# Side-chain changes in a nanobody against dihydrofolate reductase

The target's only tryptophan lay in a loop, flanked by glycine and proline, at a site built mostly from loops and strands. That target was dihydrofolate reductase, and the binder was a nanobody. All structures and effects on binding described here were computed, not measured.

Target sequence: MAHVIGDRVRTLVDAPAGWPGAASFPAGTEGTVSGLPVKPSTDYGVVLDGDPDQLPASYEPDEITAAD

Starting nanobody: QVQLQESGGGLVQPGGSLRLSCAASGFTFSDYAMYWVRQAPGEGREWVSVIYWNGDLTYYADSVKGRFTIARDNVKNTLYLLMDSLKSDDTAVYYCAALLGWSIRGLGSAHWGQGTQVTVSS

Backbone model:
């Protein structure tokens, strides 16, 4: 399952807050692919809807799916 | 053996400047996103800045934008943080961290340095 930058996706796993005051994001959150895997990592960068930081969040390919 | 070693911390007056360095060894530095993270006394860790791979993509926390500059030298395997216009609120231990992929969310998989103390005191 390959994604490209700009693809809309939905997360399949929870993303807990990484530091105090940061948002957490439950499975099912939608986002936009903003970065592709860079070897040796297989993770996509996804900017999640509602993330005030607008940083790419790491997701393995099997942790995201296409959003309709 | 993965190692990250911060240096350049110290005591400065408000409005002063410091340059922090983080020397990396034991891994392919250019494959990693590099972060500066700080921890003030009695508080949790707070991300400061991130720089990706070739250095073209950087982000800053709102509290440091316009005052701090992150840079990396992939030939010397060194990460930098140039801190200008320092405030007392910048007092913290500053850590560098290395992570494969995009996000430091899930910090348990990052490689961490030992930290360097920055104290901004009038």
């Amino acid at each position: 399952m390959a994604h490209v930058i700009g693809d809309r996706v939905r997360t399949l796993v929870d993303a807990p807050a990484g530091w105090p005051g940061a948002a957490s994001f439950p499975a099912g959150t939608e986002g936009t692919v903003s970065g592709l895997p860079v070897k040796p990592s297989t993770d996509y960068g996804v900017v999640l809807d509602g993330d005030p930081d607008q940083l790419p969040a790491s997701y393995e390919p099997d942790e995201i799916t296409a959003a309709d | 053996q993965v190692q990250l070693q911060e240096s350049g911390g110290g005591l400065v007056q408000p409005g002063g400047s410091l340059r922090l360095s983080c020397a990396a060894s034991g891994f392919t530095f250019s494959d990693y996103a590099m972060y500066w993270v700080r921890q003030a006394p009695g508080e949790g860790r707070e991300w400061v800045s991130v720089i990706y791979w070739n250095g073209d993509l950087t982000y800053y926390a709102d509290s440091v934008k316009g005052r701090f500059t992150i840079a990396r030298d992939n030939v010397k395997n060194t990460l930098y943080l140039l801190m200008d216009s320092l405030k007392s609120d910048d007092t913290a231990v500053y850590y560098c961290a290395a992570l494969l992929g995009w996000s430091i969310r899930g910090l348990g998989s990052a490689h961490w340095g030992q930290g360097t103390q920055v104290t901004v005191s009038s």

Numbering runs sequentially along each chain and follows no antibody scheme. In the starting model, the binder's third complementarity-determining region (CDR3) lay against the target's strands and reached the tryptophan, W19, while CDR2 met target V38, L55 and P56. Each variant was built on the baseline, the best design up to that point, and compared with it.

## L57->I/L99->H

Neither binder leucine, L57 in CDR2 or L99 in CDR3, touched the target steadily. For binding, the pair of changes was predicted to be strongly detrimental. No reliable pose emerged, and the two effects could not be separated.

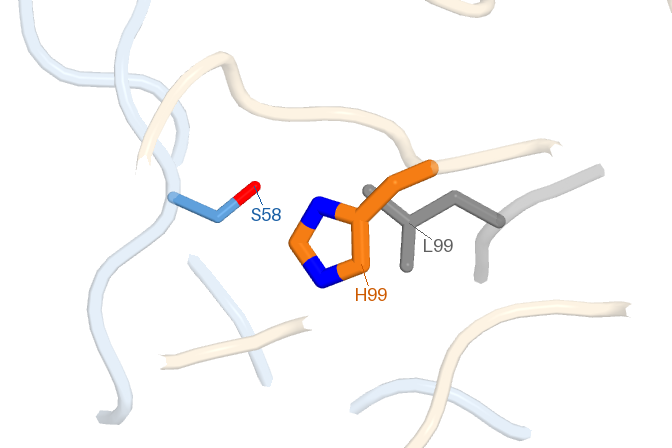
L99->H is shown near target S58, with the old side chain gray, the new one orange and target residues blue. Each close-up shows one of several predicted models, with close polar atoms joined by dashes; the text follows the consensus of the predictions, so the two can differ.

## G106->T

Binder G106, in CDR3, had no lasting target contact. The threonine mutant looked like an improvement in the prediction and became the baseline. T106 made no steady contact either, and binder S103 stopped packing against target S58, so the contacts did not explain the gain.

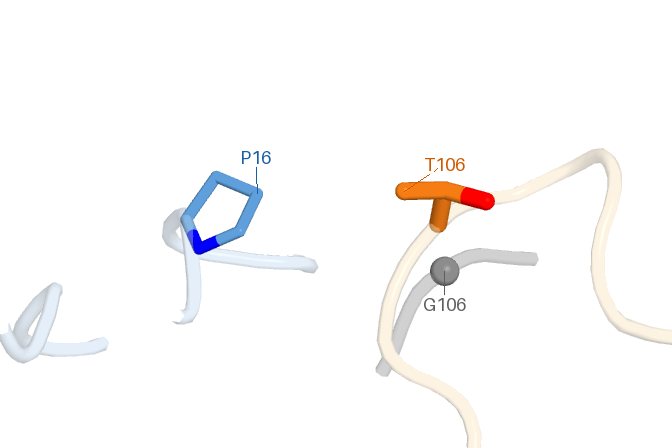
G106->T is shown with target P16.

## L100->D

Binder L100 rested against target P40. Computationally, the variant carrying aspartate bound less favorably than the baseline. D100 only grazed target S41, suggesting that a short, charged side chain could not replace leucine's nonpolar contact with the proline ring.

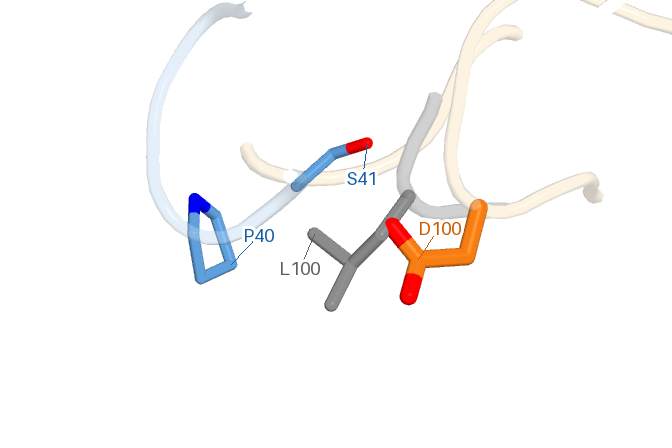
L100->D is shown with target P40 and S41.

## W102->M

Binder W102 lay against target G35, D43, Y44, G45, P56 and S58. It hydrogen-bonded to the backbone of target L36 and D43, and through its own backbone to S58. The predicted binding call for methionine was a large loss. The binder could not be placed confidently, probably because a flexible thioether supplies neither the broad face of an indole nor its hydrogen-bond donor.

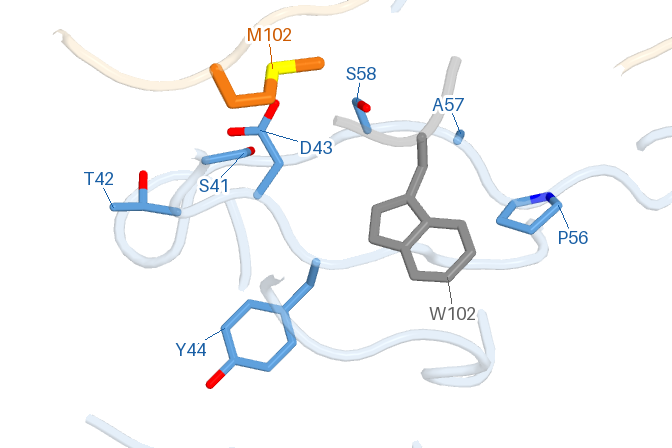
W102->M is overlaid on the earlier pose, with target S41 to Y44 and P56 to S58.

## L100->R

Arginine replaced the binder leucine that covered target P40. This change was predicted to be highly detrimental to binding. No dependable pose was found. Since both charges fared poorly here, the proline probably suited an uncharged, hydrophobic partner.

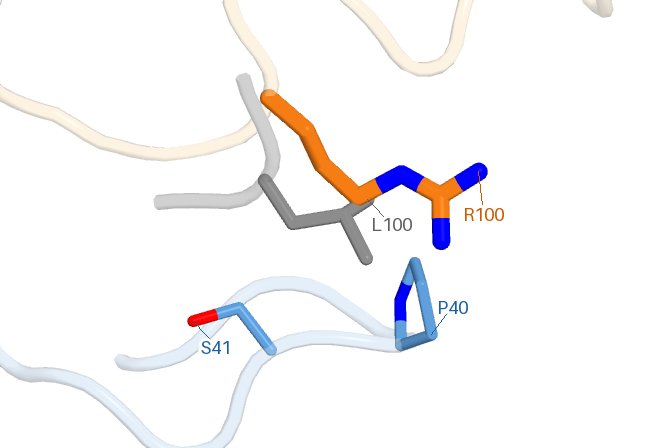
L100->R is shown beside target P40 and S41.

## S103->L

Binder S103 touched target A57 and hydrogen-bonded to S58 through both backbone and side chain. In the model, the leucine mutant looked like a long step backward. Its placement was uncertain. Leucine lacks the hydroxyl that bonded to the target backbone, and its bulk may have crowded the strand.

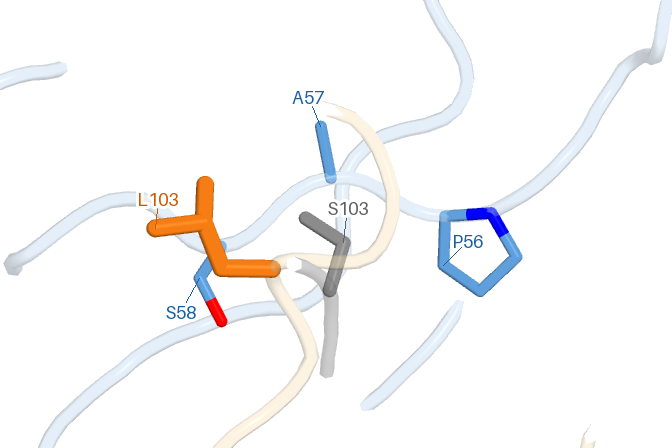
S103->L is shown with target P56, A57 and S58.

## I104->K

Binder I104 leaned on target W19. Computationally, the lysine variant bound far less favorably than the baseline. It had no well-defined pose, plausibly because a flexible, charged chain covered the indole less well than a branched hydrocarbon.

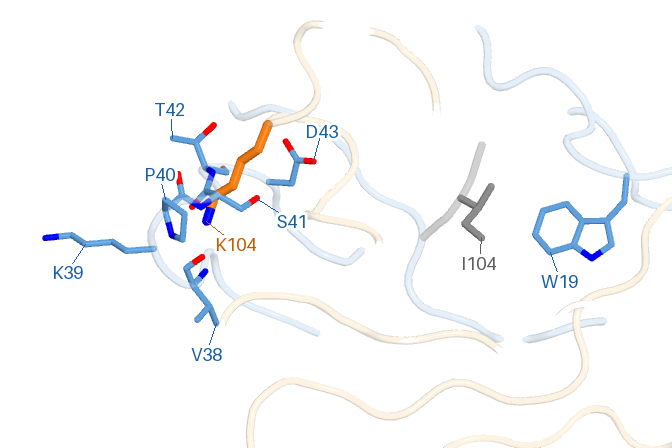
I104->K is overlaid on the earlier pose, with target W19 and V38 to D43.

## G101->Y

Binder G101 only brushed target S41, D43 and S58. The computed call for tyrosine was a heavy loss of binding. No convincing complex resulted. There may have been no room for a ring, or the loop may have needed glycine's backbone freedom.

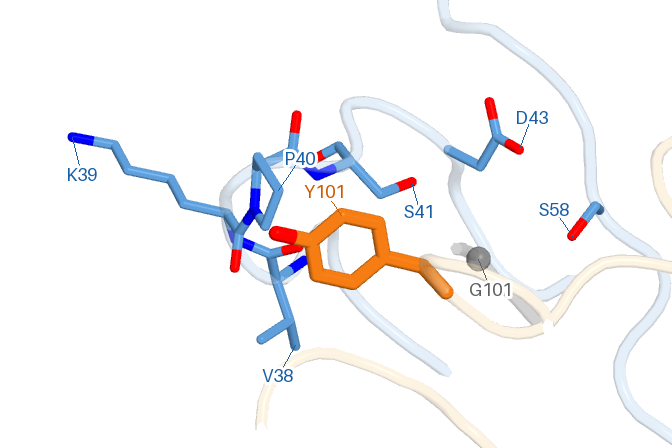
G101->Y is overlaid on the earlier pose, with target V38 to S41, D43 and S58.

## R105->F

In this baseline, binder R105 lay against target A57. Phenylalanine was predicted to be detrimental to binding. F105 met target W19 instead, and binder R45 gained a backbone hydrogen bond to that tryptophan, but binder S103 lost its bond to the backbone of target S58. The new packing may have drawn CDR3 out of alignment with the strand.

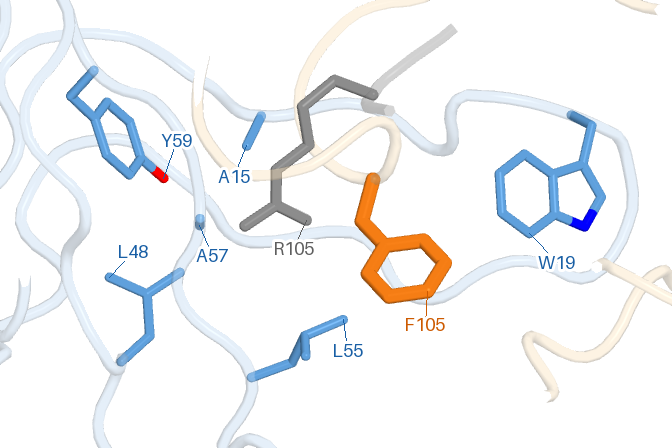
R105->F is shown among target A15, W19, L48, L55, A57 and Y59.

## Y52->F

Binder Y52, in CDR2, made only glancing contact with target P56. The phenylalanine mutant looked like a step backward in the prediction. F52 had no steady contact, while binder S103 gained a hydrogen bond to the backbone of target P56. The missing hydroxyl may have helped position the loops, although the contacts left this unresolved.

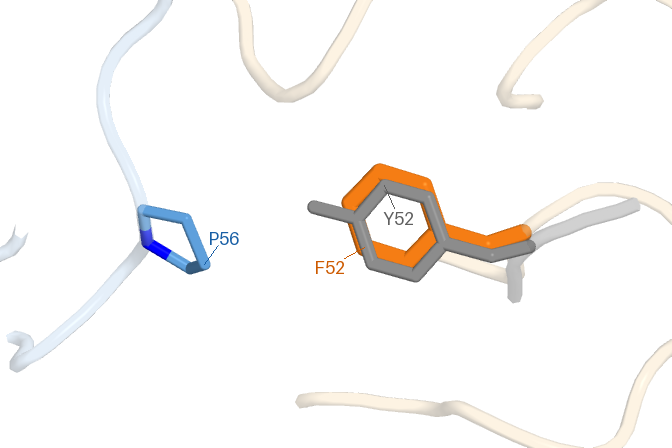
Y52->F is shown with target P56.

## L107->Y/G108->N

Neither of these binder CDR3 residues contacted the target consistently. Computationally, the variant carrying both changes bound more favorably than the baseline and replaced it. The new residues also lacked steady contacts, but binder I104 now reached target G18. An adjustment of loop shape was plausible, though neither change could be credited alone.

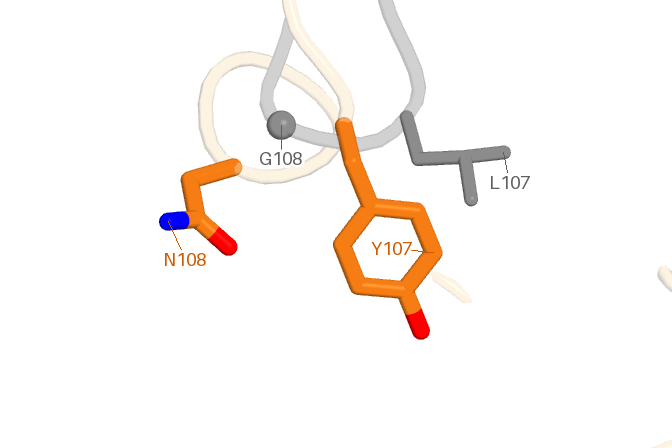
L107->Y/G108->N is shown with no target residue near enough to draw.

## G101->N

Asparagine replaced the binder glycine that skirted target S41, D43 and S58. The predicted binding call was a large loss. N101 hydrogen-bonded to target S41 and touched S58, and binder W102 gained contact with target D43. However, binder W102 and S103 lost their bonds to the backbone of target L36 and S58, respectively, and binder I104 left target G18. Taken with the tyrosine result, this suggested that a side chain here disturbed its neighbors.

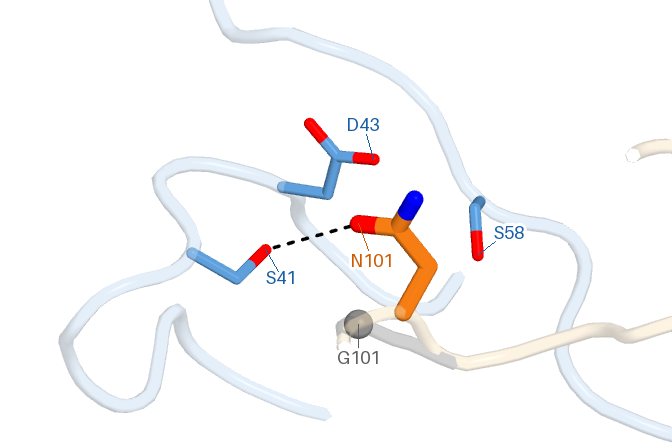
G101->N is shown with target S41, D43 and S58.

## W53->P

Binder W53, in CDR2, covered target V38. For binding, proline was predicted to be severely detrimental. No reliable pose remained. Proline removes the aromatic surface and constrains the backbone, and either effect could have been responsible.

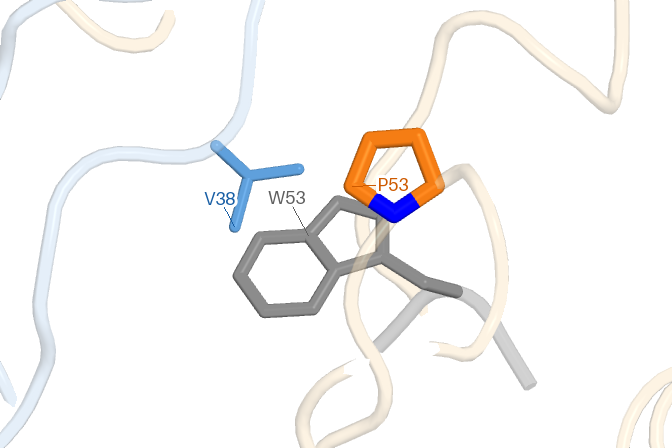
W53->P is shown with target V38.

## Y59->V/L100->S

Binder Y59 rested on target L55 and P56, and binder L100 on target P40. As modelled, the double mutant looked like a major step backward. Its position on the target was uncertain. Both smaller side chains probably gave up nonpolar contact, but their shares of the loss were unknown.

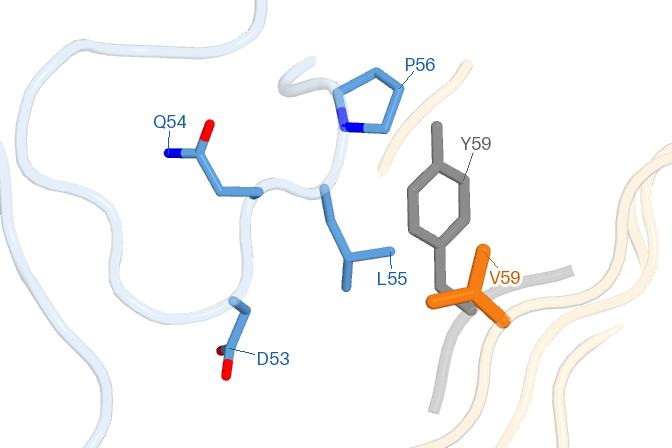
Y59->V is shown with target D53 to P56.

## R105->M

Binder R105 by now formed salt bridges with target D43 and E63, bonded to the backbone of S58, and made backbone-to-backbone hydrogen bonds with A17 and G18. Computationally, the methionine variant bound less favorably than the baseline. M105 kept only the G18 bond. Binder W102 and W112 gained contact with target D43 and W19, respectively, but binder S103 lost its bond to the target S58 backbone and binder I104 left G18. As with phenylalanine, a neutral replacement probably suited this acidic surface less well.

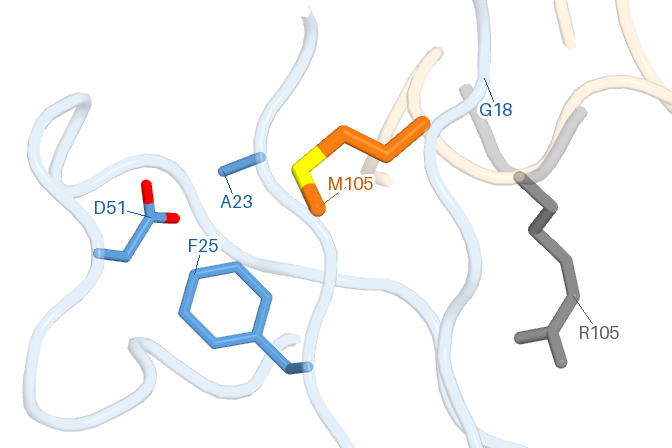
R105->M is shown with the old binder overlaid on the new pose, near target G18, A23, F25 and D51.

## W53->P/T106->N

Binder W53 sat against target V38, while binder T106 scarcely reached target G18. The computed binding call for the pair was a large loss. No trustworthy pose emerged. W53->P had been very damaging alone and could account for this, leaving the effect of T106->N unknown.

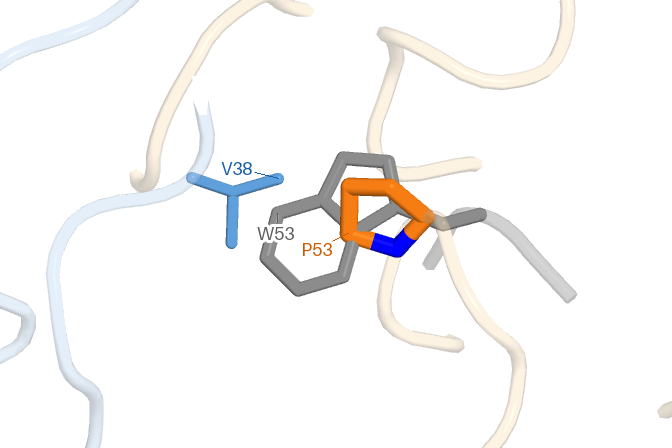
W53->P is shown in the double variant, beside target V38.

## L99->F

Binder L99 still had no steady target contact. Phenylalanine was predicted to be strongly beneficial for binding, and this variant became the baseline. F99 made no steady contact itself, but binder Y35 now packed against target W19 and L55, and binder Y107 against W19. The larger ring may have braced the binder's loops from within, presenting both tyrosines to the target.

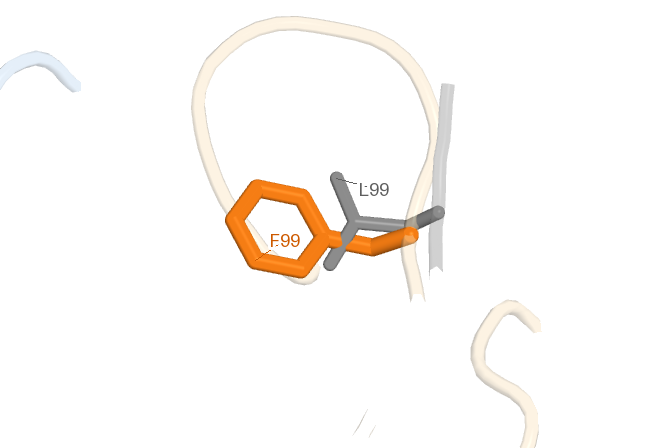
L99->F is shown with no target residue close enough to draw.

## I104->R

Binder I104 nestled against target G18 and W19. In the prediction, the arginine mutant looked like a large step backward. R104 merely grazed G18. New contacts joined binder F99, W102 and R105 to target W19, S58 and A15, respectively. However, binder Y35 left target L55, and binder S103 lost both its contact with target A57 and its bond to the S58 backbone. Like lysine, arginine probably placed charge where nonpolar packing was preferred.

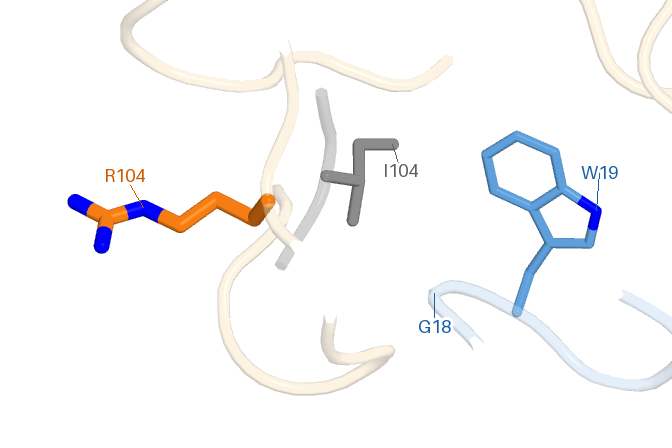
I104->R is shown with target G18 and W19.

## The final design and what the target favored

The best design carried L99->F/G106->T/L107->Y/G108->N. It was predicted to bind far better than the starting nanobody, with a confidently modelled interface.

Final nanobody: QVQLQESGGGLVQPGGSLRLSCAASGFTFSDYAMYWVRQAPGEGREWVSVIYWNGDLTYYADSVKGRFTIARDNVKNTLYLLMDSLKSDDTAVYYCAAFLGWSIRTYNSAHWGQGTQVTVSS

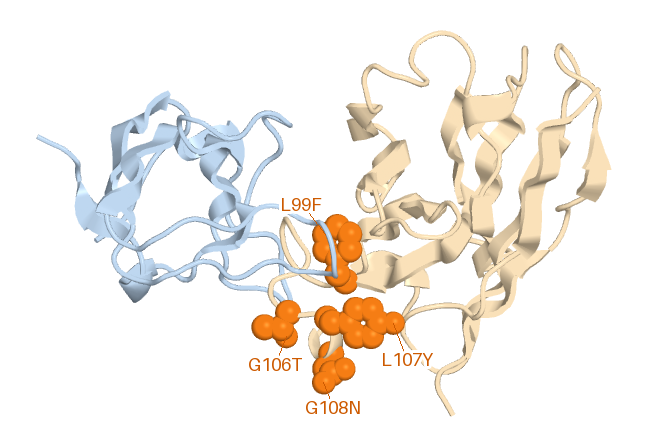
The final complex is shown with the target pale blue, the binder pale orange and the changed side chains as orange spheres.

The predictions favored a CDR3 fitted closely to the target's strands: glycine at binder position 101, tryptophan at 102 for broad packing and a bond to the target L36 backbone, and a small hydroxyl side chain at 103 beside target S58. Arginine was preferred at 105, where it finally paired with target E60 and E63, although its partners shifted between models.

They also favored nonpolar cover for the target's loops. Binder I104, Y35, W47, Y107 and W112 gathered around target W19, while binder L100 met target P40, binder W53 met V38, and binder Y59 met L55 and P56. The changes to avoid were charge at binder positions 100 or 104, added bulk at 101 or 103, loss of either tryptophan at 53 or 102, hydrophobic replacements at 105, and removal of the Y52 hydroxyl. Every predicted gain came from positions with no steady target contact at the time, most notably phenylalanine at 99, so the predictions favored keeping the contact residues and adjusting the loop around them.